Designing a minibinder against an Ulvibacterium nuclear transport factor 2 family protein

The target was a nuclear transport factor 2 family protein from Ulvibacterium, or possibly one domain of it.

Target sequence: MKCLLAFLLVLPLWSQAQPVVSDGEREIMAFETAIENAVANGDINFLEKAYAENFVFTHGSGDAQNKQQWLSDVKKASEEGTYISRVVNAQNVTLGNGIAIIKGKTTISRKNKNPFWIKYTRIYKKDTEDWQLLSHLTTDHNYTD

Its binding site lay mostly on strands and loops, with a helix alongside, and mixed aromatic and charged side chains. The binder was a 63-residue minibinder that met this surface with two helices and both chain ends.

Starting binder sequence: MKNFDDDDIQLIKYDIKEIPENSERLIEILESGDFDEDSIEEIQSIIKRIIKNIKVLIYILSQ

The predicted pose of the binder on its target:
Amino acid sequence: MKCLLAFLLVLPLWSQAQPVVSDGEREIMAFETAIENAVANGDINFLEKAYAENFVFTHGSGDAQNKQQWLSDVKKASEEGTYISRVVNAQNVTLGNGIAIIKGKTTISRKNKNPFWIKYTRIYKKDTEDWQLLSHLTTDHNYTD
Amino acid sequence: MKNFDDDDIQLIKYDIKEIPENSERLIEILESGDFDEDSIEEIQSIIKRIIKNIKVLIYILSQ
């Protein structure tokens, strides 16, 4: 009989339990979700507060928009009824010293068009008690499936 | 008639700009003359990325 014992020890710590998410991580993840909902719904009042004054939105193309240019586009999309939804699918959070970095993925659904996703890196800063989005950079996209 | 929204324009610009960048990287590898297993995998990956770029562009035009 061959000795087949080594198989036994590979074992049980493959528990891929969900990572522990701190209260700080949960807070910034919820804030990003609120931003995406606000973009989808054209909630300019929320976004005026959520974006830092020097906010920059950089598209995957390299085109960069300041806060007012980006808010103008959000308002235009709202007036045209562009978005059905913007759903955050994944967030990888790094927190420290009043800064949050999120590498995220969001699925964007538009009226009479196929949905697409974007991947991005965002930098948030905390001012006293409130988070603001300082920078967005789109790094990849494709259509869903 | 199809109307491109601001998202469509940014997607188009992204994928159009990537094609020549990937093509130049592919030429660099081919001119190096090094065709080991890692180089072949990188060539295949670059070609798949160019195919992705083209598929996205066609898809935008078809929606």
């Amino acid at each position: 009989m061959k000795c087949l014992l080594a198989f036994l020890l590979v074992l049980p710590l493959w528990s891929q339990a969900q990572p522990v998410v701190s209260d700080g991580e949960r807070e910034i993840m919820a804030f990003e979700t609120a931003i995406e909902n606000a973009v989808a719904n054209g909630d300019i009042n929320f976004l005026e507060k959520a974006y830092a004054e020097n906010f920059v939105f950089t598209h995957g193309s390299g085109d960069a928009q300041n806060k007012q240019q980006w808010l103008s586009d959000v308002k235009k999309a709202s007036e045209e009824g562009t978005y059905i939804s913007r759903v955050v699918n994944a967030q990888n959070v790094t927190l420290g010293n009043g800064i949050a970095i999120i590498k995220g993925k969001t699925t964007i659904s538009r009226k009479n068009k196929n949905p697409f996703w974007i991947k991005y890196t965002r930098i948030y800063k905390k001012d006293t008690e409130d988070w603001q989005l300082l920078s967005h950079l789109t790094t990849d996209h494709n259509y869903t499936d | 008639m199809k109307n491109f929204d601001d998202d469509d324009i940014q997607l188009i610009k992204y994928d159009i700009k990537e094609i020549p960048e990937n093509s130049e990287r592919l030429i660099e590898i081919l001119e190096s003359g090094d065709f080991d297993e890692d180089s072949i995998e990188e060539i295949q990956s670059i070609i798949k990325r160019i195919i992705k770029n083209i598929k996205v562009l066609i898809y935008i035009l078809s929606q």

All structures and effects on binding described here were computed, not measured in an experiment. Each design was made from the best so far, the incumbent, and compared with it.

The first design combined R49F and Q63R. Binder R49, in the second helix, had formed a salt bridge with target D140, while the terminal Q63 had rested against target K113. The calculation strongly disfavored the pair, and no reliable pose emerged. Removing a charge pair and putting arginine near a lysine could both have hurt, but their effects could not be separated.

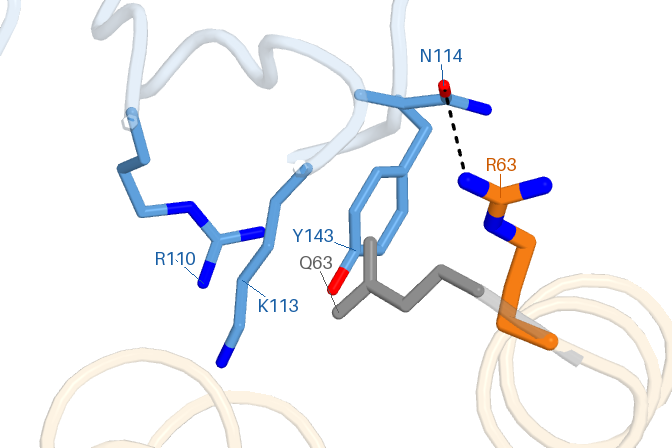
Q63R near target R110, K113, N114 and Y143, with the old side chain in gray, the new one in orange and target residues in blue. The close-ups each come from a single predicted structure, whose polar contacts are dashed; the text counts only contacts that most of the models share.

K13H and D15R came next, both in the first helix. Binder K13 had paired with target D63, and binder D15 had hydrogen-bonded to target H141. This design was heavily disfavored and could not be placed with confidence. Histidine, shorter and usually neutral, would probably replace lysine poorly, and arginine reversed the charge beside H141. Either might have been responsible.

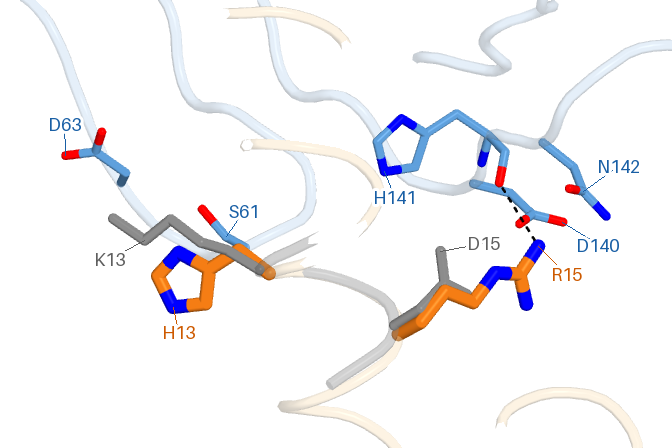
D15R and K13H with target S61, D63, D140, H141 and N142.

D5A changed the binder's N-terminal loop, where D5 had made salt bridges to target R110 and K113. The calculation disfavored it. Alanine still touched K113 but offered no charge, so the cost probably came from leaving this basic patch less well compensated.

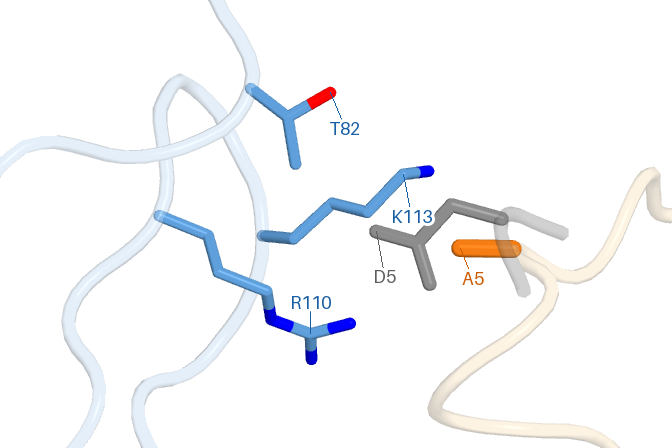
D5A beside target T82, R110 and K113.

D8S altered a first-helix aspartate that had paired with the same target residues, R110 and K113. It was strongly disfavored, leaving no dependable pose. Serine is polar but short and uncharged, and this lone substitution suggested that the carboxylate at position 8 helped anchor the binder.

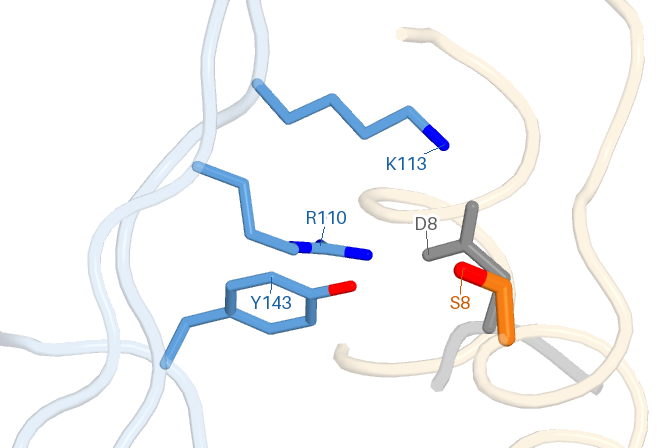
D8S, overlaid on the incumbent's pose, with target R110, K113 and Y143.

In Y14K, lysine replaced a first-helix tyrosine that had lain against target G60 and H141 and hydrogen-bonded to the backbone of T139. The calculation was essentially indifferent, and the incumbent stayed. Lysine kept the packing and bonded to the backbones of both G60 and T139. Its long carbon chain and polar tip apparently stood in for the ring and hydroxyl.

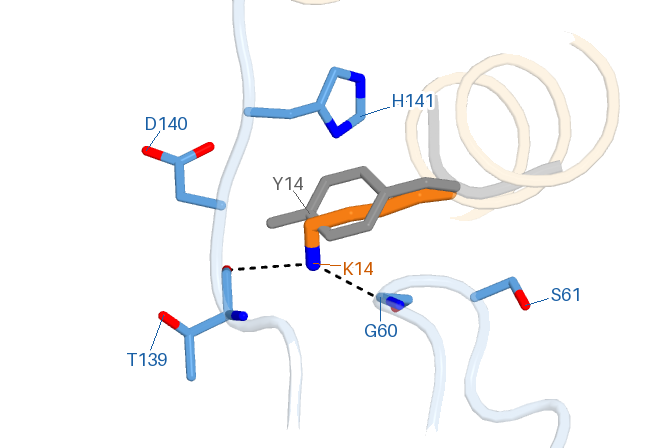
Y14K among target G60, S61, T139, D140 and H141.

The next design paired F4E with D8W. Binder F4, in the N-terminal loop, had only grazed target K113, whereas D8 had made salt bridges to R110 and K113. The combination was disfavored by a wide margin, and its pose was uncertain. Loss of the aspartate was a plausible cause, as with D8S, and the new glutamate at position 4 did not rescue the design.

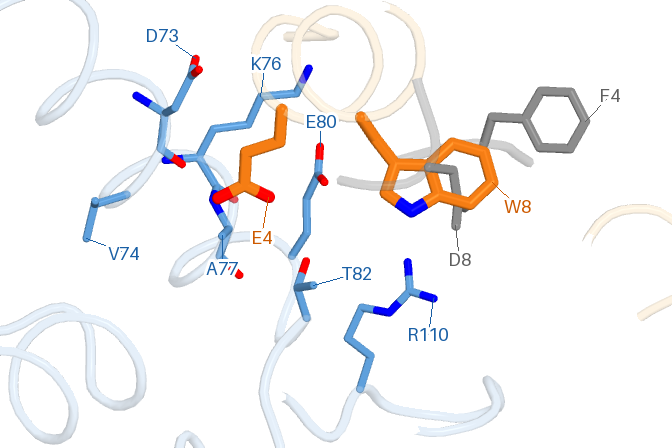
D8W and F4E, overlaid on the incumbent's pose, with target residues including D73, K76, T82 and R110.

R49K and I60V were both conservative substitutions in the second helix, where R49 had paired with target D140 and I60 had packed against target Y143. The design was neither favored nor disfavored and was not kept. Valine still reached Y143, but lysine found no stable partner. Binder V56 gained contact with target H141, while binder Y59 lost its hold on target N114. The salt bridge from position 49 therefore seemed dispensable, at least in this combination.

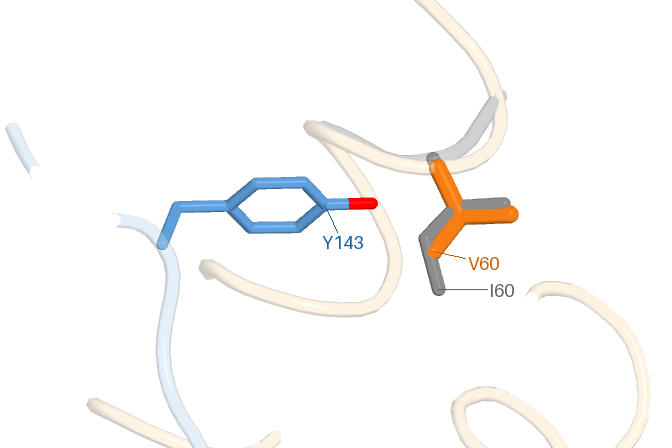
I60V next to target Y143.

D7R reversed a charge in the first helix. Binder D7 had hydrogen-bonded to target Y83 and packed against Y83 and F116. The substitution was disfavored by the calculation, with no trustworthy pose. A long, positive side chain may have fitted poorly in this aromatic surrounding, particularly with target R110 nearby.

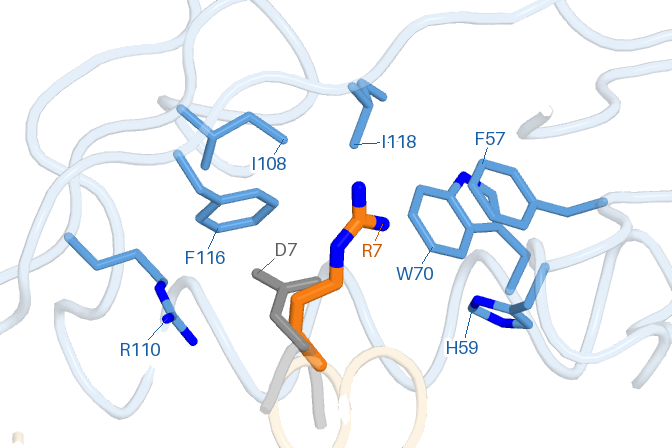
D7R with target residues including H59, W70, R110 and F116.

L11P replaced a first-helix leucine that had sat against target F116 and H141. The calculation came out strongly against it, and the binder's placement became unreliable. Proline lacks the backbone NH needed for helical hydrogen bonding, so it probably distorted the helix as well as shrinking the contact with those rings.

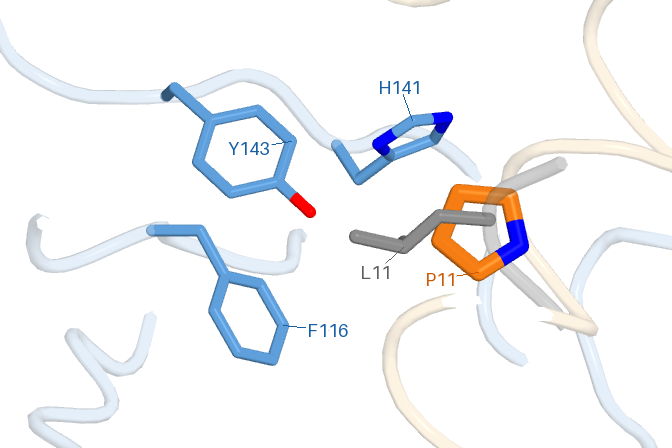
L11P near target F116, H141 and Y143.

D8F and Y14F were then tried together. Binder D8 had paired with target R110 and K113, and Y14 had packed on G60 and H141 while bonding to the T139 backbone. This design was sharply disfavored and yielded no credible pose. Given the D8S result, the missing carboxylate could have been enough to explain it, leaving the effect of Y14F unknown.

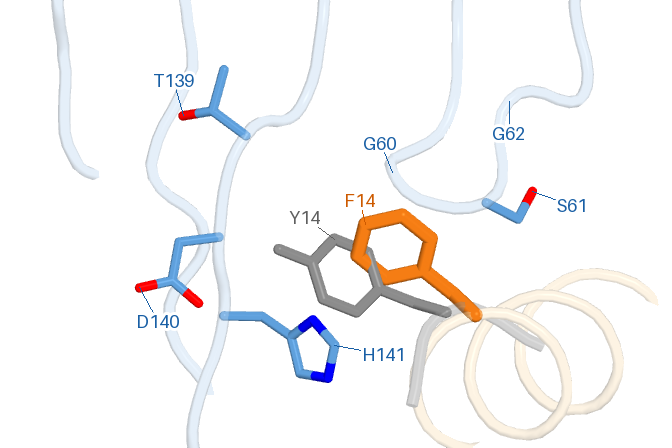
Y14F, overlaid on the incumbent's pose, with target residues including G60, S61, T139 and H141.

L11H and Y59Q changed one residue in each helix. Binder L11 had contacted target F116 and H141, while binder Y59 had packed against N114 and Y143 and hydrogen-bonded to N114. The calculation favored the pair, which became the incumbent. Histidine kept the contacts with F116 and H141, and glutamine kept Y143 but gave up N114. Elsewhere, binder K13 settled against target S61, and binder Q63 gained a hydrogen bond to target R110. A small adjustment in how the binder sat may have helped, though neither substitution could be credited alone.

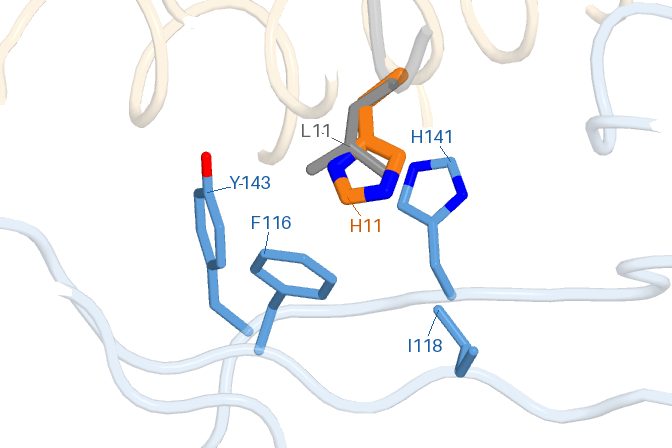
L11H among target F116, I118, H141 and Y143.

R49M and V56L followed in the second helix. Binder R49 had paired with target D140, and V56 had made only glancing contact with H141, N142 and Y143. The result was heavily disfavored, with no pose that could be trusted. Since the R49K design had tolerated losing the salt bridge, that loss alone was an unlikely explanation. Removing the positive charge altogether, or crowding from leucine, might have mattered.

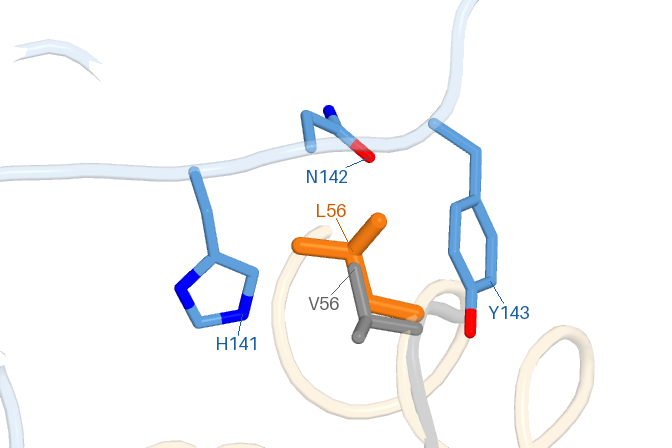
V56L, overlaid on the incumbent's pose, with target H141, N142 and Y143.

D7N and K13E both altered charges on the first helix. Binder D7 had bonded to target Y83 and touched F116, while K13 had lain against S61 and paired with target D63. The calculation strongly disfavored the design and left its placement unresolved. Glutamate would be expected to repel target D63, and asparagine removed a negative charge near R110, but the share of each was unknown.

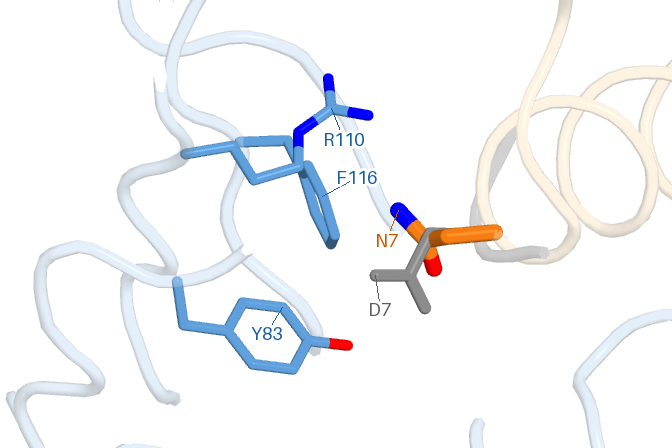
D7N, overlaid on the incumbent's pose, with target Y83, R110 and F116.

D6M replaced a first-helix aspartate that had formed a salt bridge with target K76 while lying close to the like charge of target D73. It was favored and became the incumbent, carrying L11H and Y59Q forward. Methionine packed against target H59, W70 and D73, although binder K13 lost its contact with S61. Relief of repulsion and new packing on the rings probably outweighed the lost salt bridge.

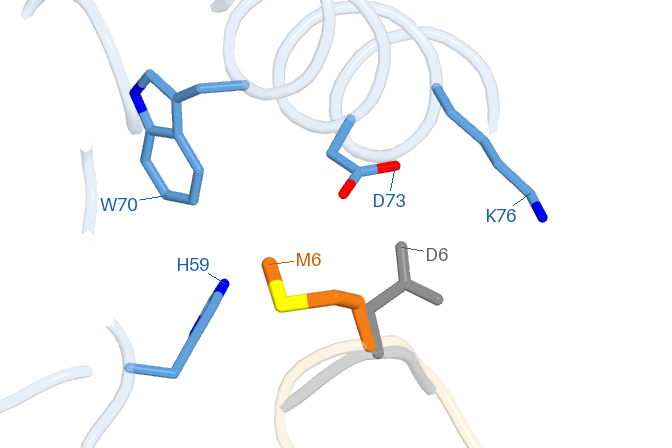
D6M with target H59, W70, D73 and K76.

D8H was combined with V56A. Binder D8 had again been paired with target R110 and K113, and V56 now packed against Y143. The design was strongly disfavored, and no convincing pose was found. Like every other replacement at position 8, histidine lacked the negative charge that presumably held the basic patch. Alanine may also have thinned the contact with Y143.

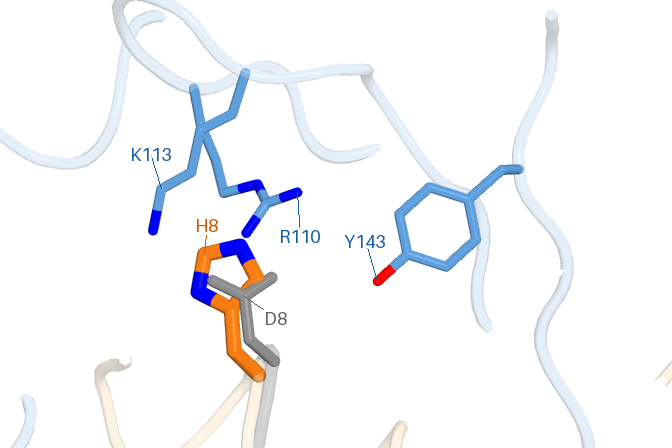
D8H, overlaid on the incumbent's pose, with target R110, K113 and Y143.

H11M and Y14F changed neighboring turns of the first helix. Binder H11 had packed against target F116 and H141 and hydrogen-bonded to Y143. Binder Y14 had touched G60, S61 and H141 and bonded to the T139 backbone. The pair was favored by the calculation and adopted. Methionine retained F116 and H141, and phenylalanine packed against G60, T139 and H141, both without the former hydrogen bonds. Binder D5 gained packing on target R110, while binder Q63 lost its bond to that residue. Nonpolar packing seemed sufficient here, though the individual contributions were not isolated. The result also pointed to D8F as the likelier problem in the earlier Y14F pairing.

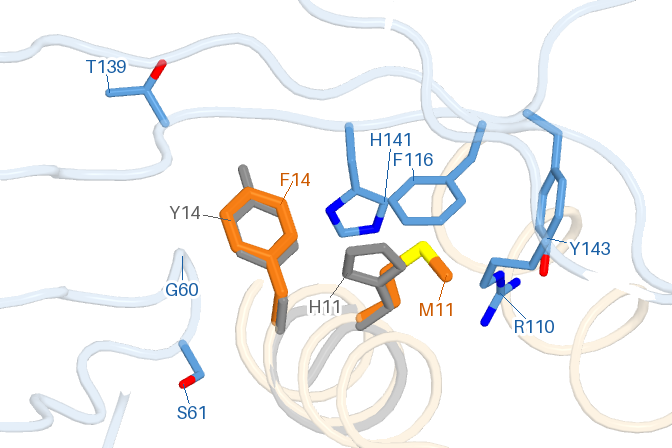
Y14F and H11M with target residues including G60, F116, T139, H141 and Y143.

This last incumbent was the best design overall, differing from the start by D6M, L11M, Y14F and Y59Q. The calculation favored it greatly over the starting binder and predicted its interface with confidence.

Final binder sequence: MKNFDMDDIQMIKFDIKEIPENSERLIEILESGDFDEDSIEEIQSIIKRIIKNIKVLIQILSQ

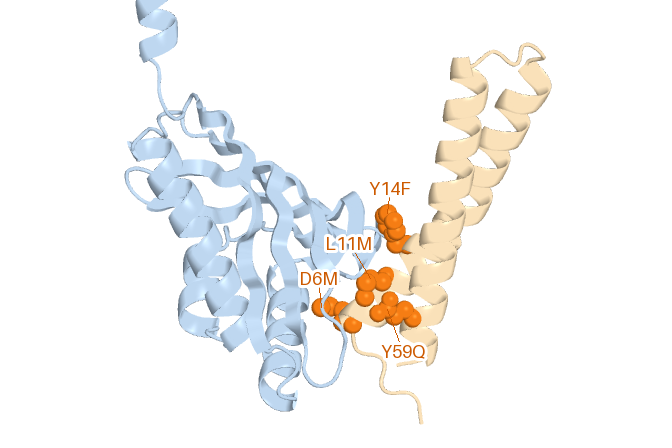
The final complex, with the target in pale blue, the binder in pale orange and side chains that differ from the start as orange spheres.

Overall, the predictions favored acidic binder residues at positions 5 and 8, facing target R110 and K113, with D8 the more sensitive. Beside them, they favored methionine over aspartate at position 6, against target H59 and W70, and aspartate over arginine at position 7, near target Y83. Position 11 called for a helix-compatible side chain able to pack on target F116 and H141. Position 14 accepted tyrosine, lysine or phenylalanine against target G60 and H141, with phenylalanine in the best design.

The preferred model also kept polar links from binder Q10, K13 and K17 to the region of target S61 and D63, and from binder D15, R49 and K52 to target D140 and H141. Binder V56, Q59 and I60 covered target Y143. The evidence for these positions was weaker, since they were changed only in pairs or not at all. The predictions argued most clearly against removing the charge at position 5 or 8, putting arginine at position 7 and introducing proline at position 11.